Designing a minibinder for a Pithovirus leucine-rich repeat protein

The target was a leucine-rich repeat protein from Pithovirus LCPAC101, possibly a single domain of it.

Target sequence: MDIADSQLDSNIVDDMFIEVCKNLDFDNLLNLQLLSKYNKYLIRKTKWSHTDVKLKNNTDINDKVIYLATNFNFMKYNLNGCYDITDESVEMLSNVHSSKLLECYRITDKSVKMLGNVHSLNLSGCDKITDEILKTLRDKGVIIDK

Starting binder: DSKERAEEVADVTMDIVKELGLENEDEDILSRMLFIFLSIAAMKNPDATAEELRQLGIDFIKENRQ

Nothing was tested at the bench, so every structure and outcome here is a computed prediction.

The first mutant changed the binder's E to Q at position 7 and D to N at position 28, and it ranked level with the starting design. In helix 1, Q7 removed a negative charge near the target's D25, but lost the glutamate's hydrogen bond to target N28. In helix 2, the binder's residue 28 shifted from target S36 to Y38. Gains and losses may have cancelled, and the starting design remained the current lead.

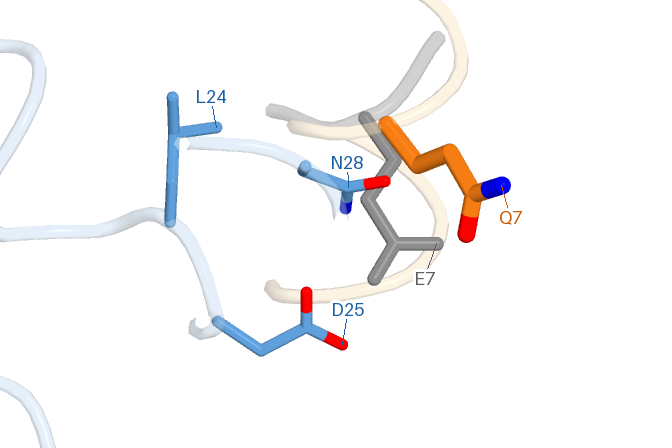
E to Q at position 7 near target L24, D25 and N28, with the old side chain gray, the new one orange and the target's residues blue. Each close-up shows one of several predicted models, with close polar atoms joined by dashes; a bond that most other predictions lack is treated as absent in the text.

Changing F to L at position 35, in helix 2, gave a mutant that ranked higher and became the current lead. The phenylalanine had rested against target F17, V20 and L32, whereas leucine touched F17 and V20. Elsewhere, the binder's A10 reached target L24 and its E25 hydrogen-bonded to the backbone of target K37, though binder E7 lost touch with target N28. A smaller hydrophobic side chain perhaps let the helices settle more comfortably.

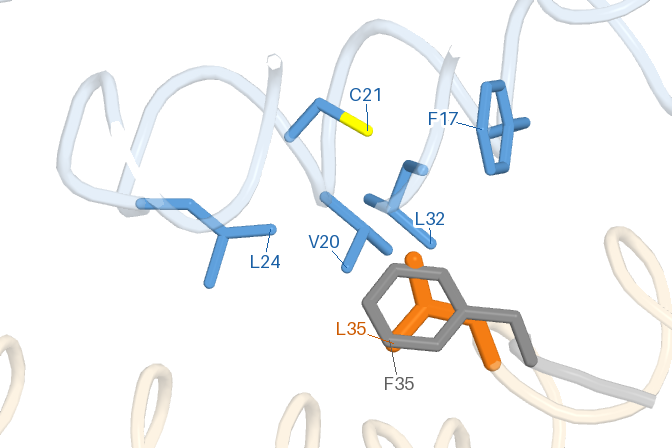
F to L at position 35, with target F17, V20, C21, L24 and L32.

With E to N at position 7 and E to K at position 63, the design ranked higher, and both mutations were carried forward. E7 had put a negative charge near target D25. The shorter, neutral N7 lay against target L24 and D25 and hydrogen-bonded to the D25 backbone and to N28. K63, in helix 3, only grazed target D2, where the glutamate had made no lasting contact. The contacts pointed toward position 7, although this pair could not apportion the credit.

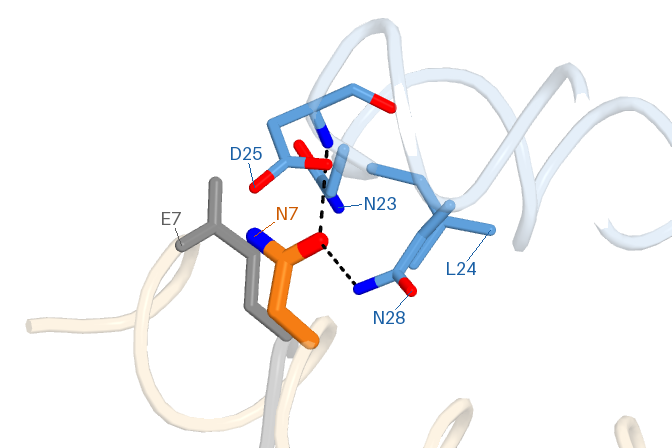
E to N at position 7, with target N23, L24, D25 and N28.

A mutant combining N to L at position 7 with M to E at position 33 ranked far lower and was dropped. Leucine still touched target L24 and D25, but its side chain could not make the asparagine's hydrogen bonds. In helix 2, M33 had lain against the target's nonpolar I3, A4 and V13, while E33 met S6 and V13. Either the missing hydrogen bonds or a charge beside a greasy surface could have been costly.

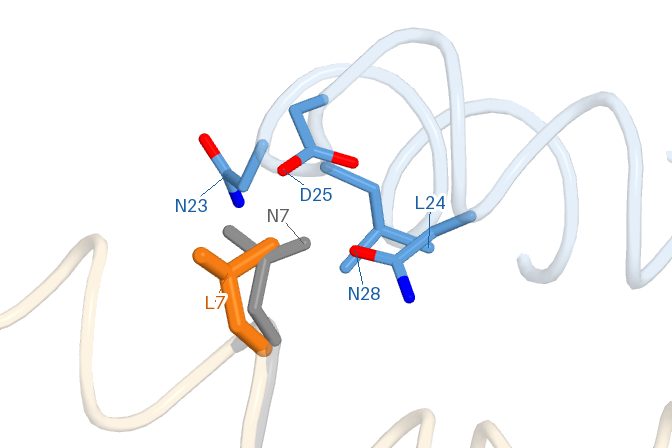
N to L at position 7, with target N23, L24, D25 and N28.

E to Y at position 25 together with I to F at position 36 ranked far below the current lead, and neither was kept. The binder's loop residue E25 had contacted target S36 and K37, while its I36, in helix 2, had nestled against target I3, V13, M16 and F17. The mutant could not be placed reliably on the target. A bulky ring may have crowded that hydrophobic patch, but the loop mutation could also have contributed.

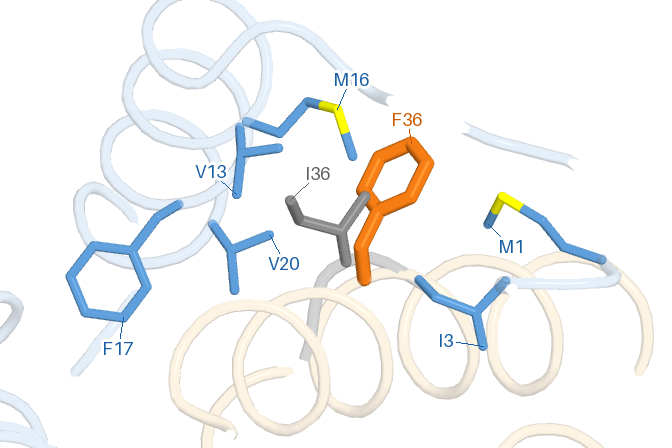
I to F at position 36, with target I3, V13, M16, F17 and V20.

The ranking hardly moved with D to K at position 11, in helix 1. The aspartate had only brushed target N28, and the longer lysine lay against it. This added contact brought no clear benefit, so the current lead stood.

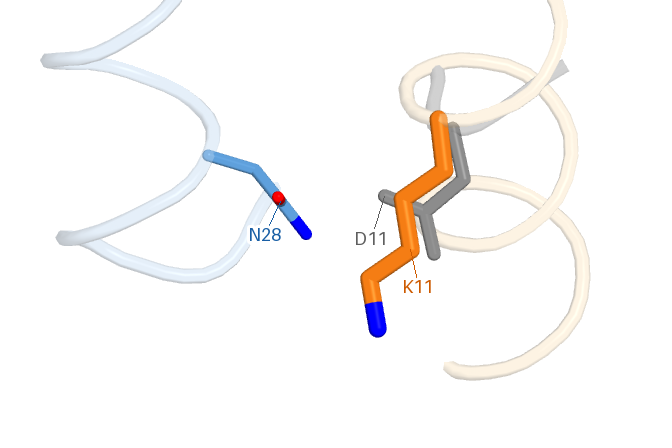
D to K at position 11, with target N28.

The next mutant carried A to V at position 6, D to K at position 11, I to Y at position 29 and S to I at position 31. It ranked higher and became the current lead. In helix 1, V6 kept alanine's contact with target N23, and K11 again met target N28. In helix 2, Y29 stayed on target V13, while I31 traded serine's hydrogen bond to target N39 for packing against target L35. The binder's N7 also gained a hydrogen bond to the target's N23 backbone. Extra hydrophobic contact plausibly helped, but only K11 had been tried alone, without clear effect.

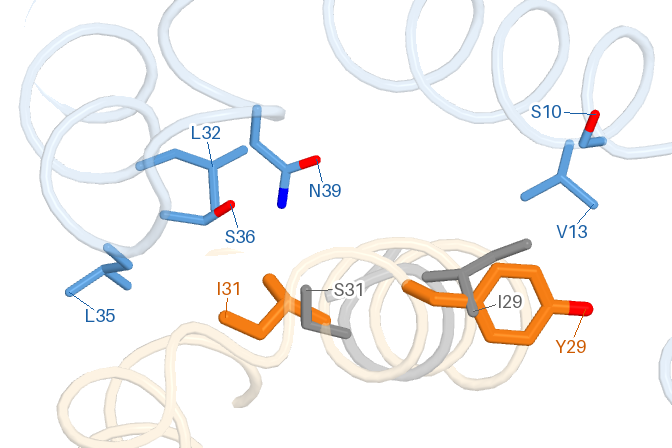
S to I at position 31 and I to Y at position 29, with target V13, L32, L35, S36 and N39.

F to Y at position 60 left the ranking essentially unchanged and was not adopted. Neither ring at this helix 3 position made lasting contact with the target, so the added hydroxyl presumably had little to act on.

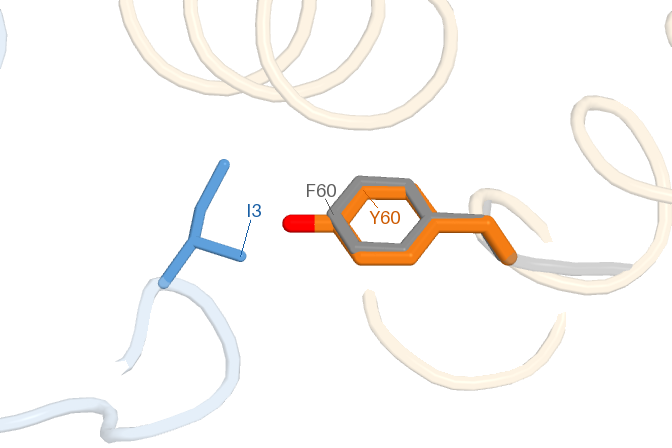
F to Y at position 60, with target I3.

Combining K to I at position 3, N to F at position 7, M to K at position 14 and D to Y at position 26 gave a mutant that ranked far lower and was set aside. No dependable complex was predicted. In the current lead, K3 had only skimmed target N23, but N7 had supplied hydrogen bonds, M14 had covered target N28, N31, L32 and L35, and D26 had held the backbone of target K37. Losing the polar anchor at position 7 or placing a charge against the target's leucines were both plausible causes.

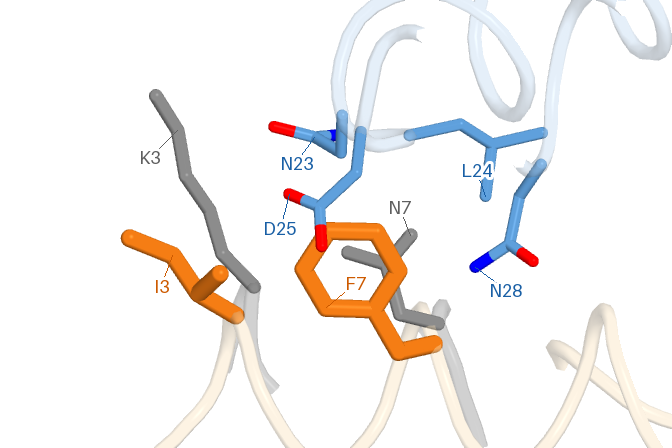
N to F at position 7 and K to I at position 3, laid onto the earlier design's pose, with target N23, L24, D25 and N28.

On its own, D to Y at position 26 ranked about level with the current lead, which was retained. The tyrosine gave up this loop position's packing and hydrogen bond with target K37 and found no stable partner. That contact therefore seemed dispensable, and this mutation alone was unlikely to explain the previous mutant's fall.

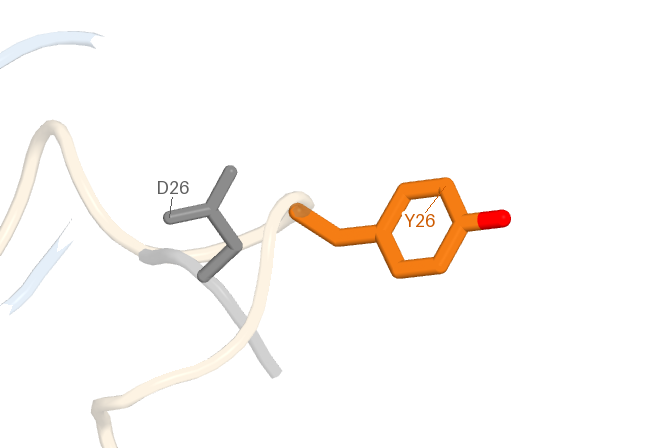
D to Y at position 26, with the old binder laid onto the new pose and no target residue near enough to draw.

L to V at position 35 ranked lower, so leucine stayed. Valine kept the contacts with target F17 and V20 and added L32, but the binder's M14 lost target N28 and L32, and its E23 lost target L35. Since leucine had also outranked phenylalanine, the site appeared to prefer an intermediate size, with the shorter valine perhaps shifting the neighboring packing.

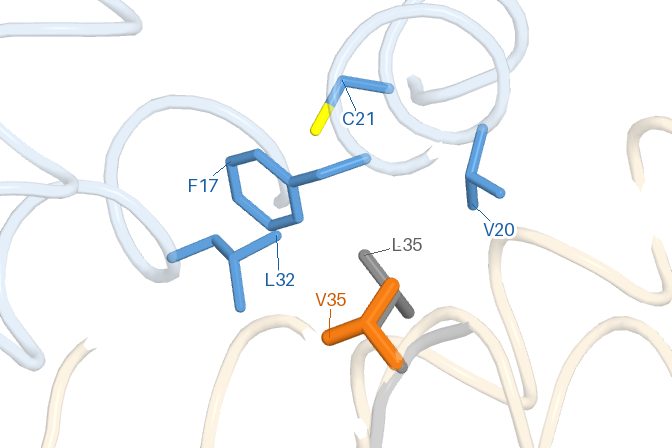
L to V at position 35, with target F17, V20, C21 and L32.

The mutant with N to V at position 7 ranked below the current lead and was discarded. Valine touched only target L24, giving up the hydrogen bonds to N28 and to the backbone of N23 and D25. The binder's K11 and M14 also slipped off target N28. This single mutation suggested that asparagine's amide mattered, as expected for a small polar group facing exposed backbone.

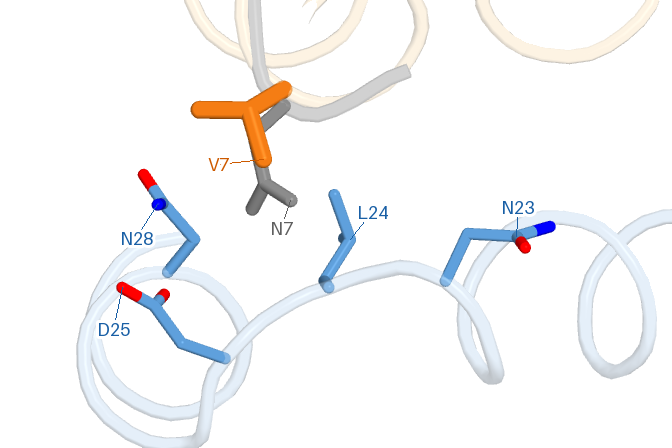
N to V at position 7, with target N23, L24, D25 and N28.

Another mutant changed A to R at position 10, E to D at position 23, D to E at position 28 and Y to R at position 29. It ranked far lower, and none of these was kept. Previously, the binder's A10 had touched target L24, its E23 target L35, its D28 target Y38 and N39, and its Y29 target V13. The new contacts were unknown because the placement was unreliable. Long, charged arginines may have suited the nonpolar L24 and V13 poorly, though no mutation was isolated.

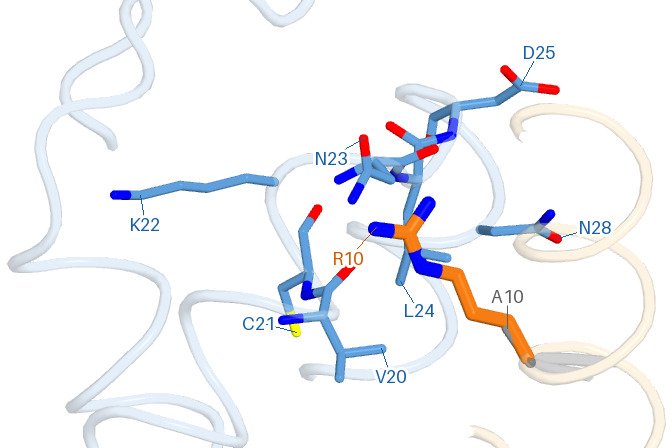
A to R at position 10, laid onto the earlier design's pose, with target V20, N23, L24, D25 and N28.

K to H at position 3, N to E at position 7, D to E at position 28 and L to T at position 35 together ranked far below the current lead, which stayed in place. No trustworthy binding arrangement emerged. K3 had hardly touched the target, and E28 lengthened an acid that had lain against target Y38. More suspect were E7, which restored a negative charge where N7 had faced target D25, and T35, which put a small polar group where leucine had met target F17 and V20.

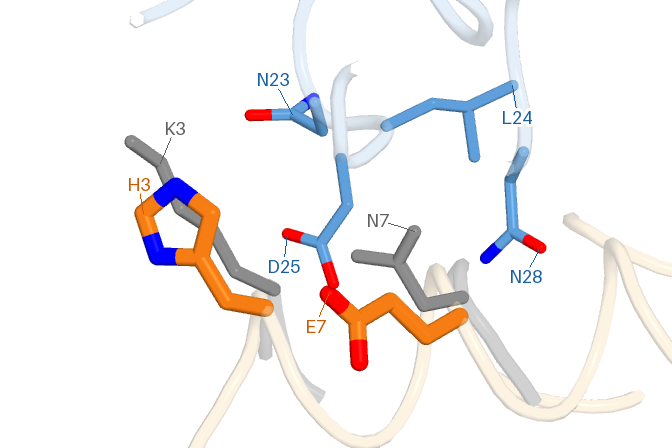
N to E at position 7 and K to H at position 3, laid onto the earlier design's pose, with target N23, L24, D25 and N28.

F to Y at position 37 made no real difference to the ranking and was not carried forward. Although it sat in helix 2 beside interface residues, neither side chain engaged the target consistently, which probably explained the tolerance.

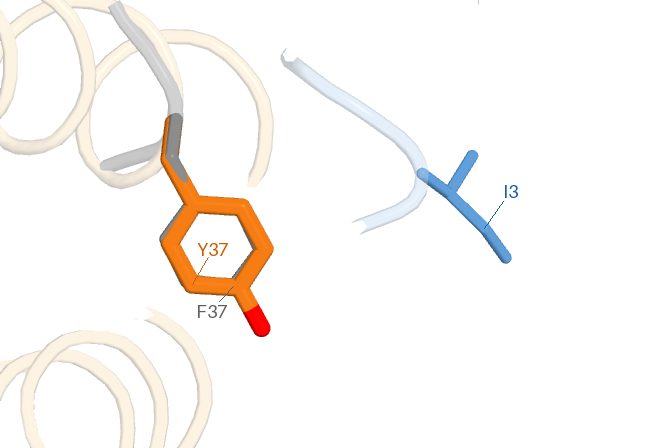
F to Y at position 37, with target I3.

Pairing M to A at position 14 with R to Y at position 32 gave a mutant that ranked lower and was not kept. Alanine only grazed target L35, abandoning methionine's broad contact with N28, N31, L32 and L35. In helix 2, R32 had formed a salt bridge with target D14 and a hydrogen bond to N39. Y32 lost these, though it hydrogen-bonded to D14 and touched V13, F17, Y38 and L42. The ring's new contacts apparently did not offset the losses, but either mutation could have been responsible.

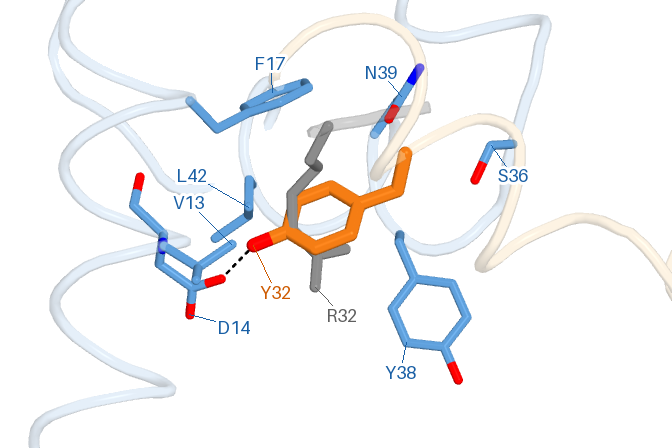
R to Y at position 32, with target V13, D14, F17, Y38, N39 and L42.

The best design overall ranked far higher than the start and had a confidently predicted interface. It carried V6, N7, K11, Y29, I31, L35 and K63.

Final binder: DSKERVNEVAKVTMDIVKELGLENEDEDYLIRMLLIFLSIAAMKNPDATAEELRQLGIDFIKKNRQ

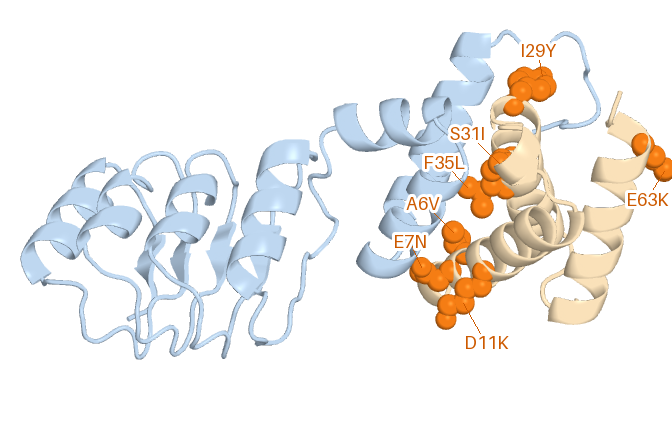
The whole final complex, with the target pale blue, the binder pale orange and the side chains that differ from the start as orange spheres.

For this target, the predictions favored a hydrophobic center with well-placed polar groups around it. The clearest preferences were at binder position 35, where leucine suited target F17 and V20 better than phenylalanine or valine, and at position 7, where asparagine hydrogen-bonded to target N28 and the backbone of N23 and D25.

The other favored side chains were supported only by modelled contacts and combined mutations. The binder's M14, V17 and I31 gave nonpolar cover to target L35, its Y29, M33 and I36 covered the patch formed by target V13, M16 and F17, and its R32 paired with target D14. Binder positions 11, 26, 37 and 60 tolerated the substitutions tried.

The predictions argued against hydrophobic or acidic residues at binder position 7 and against going smaller than leucine at position 35. More tentatively, they disfavored charges at positions 10, 14, 29 and 33, a large ring at position 36, and giving up M14 and R32 together.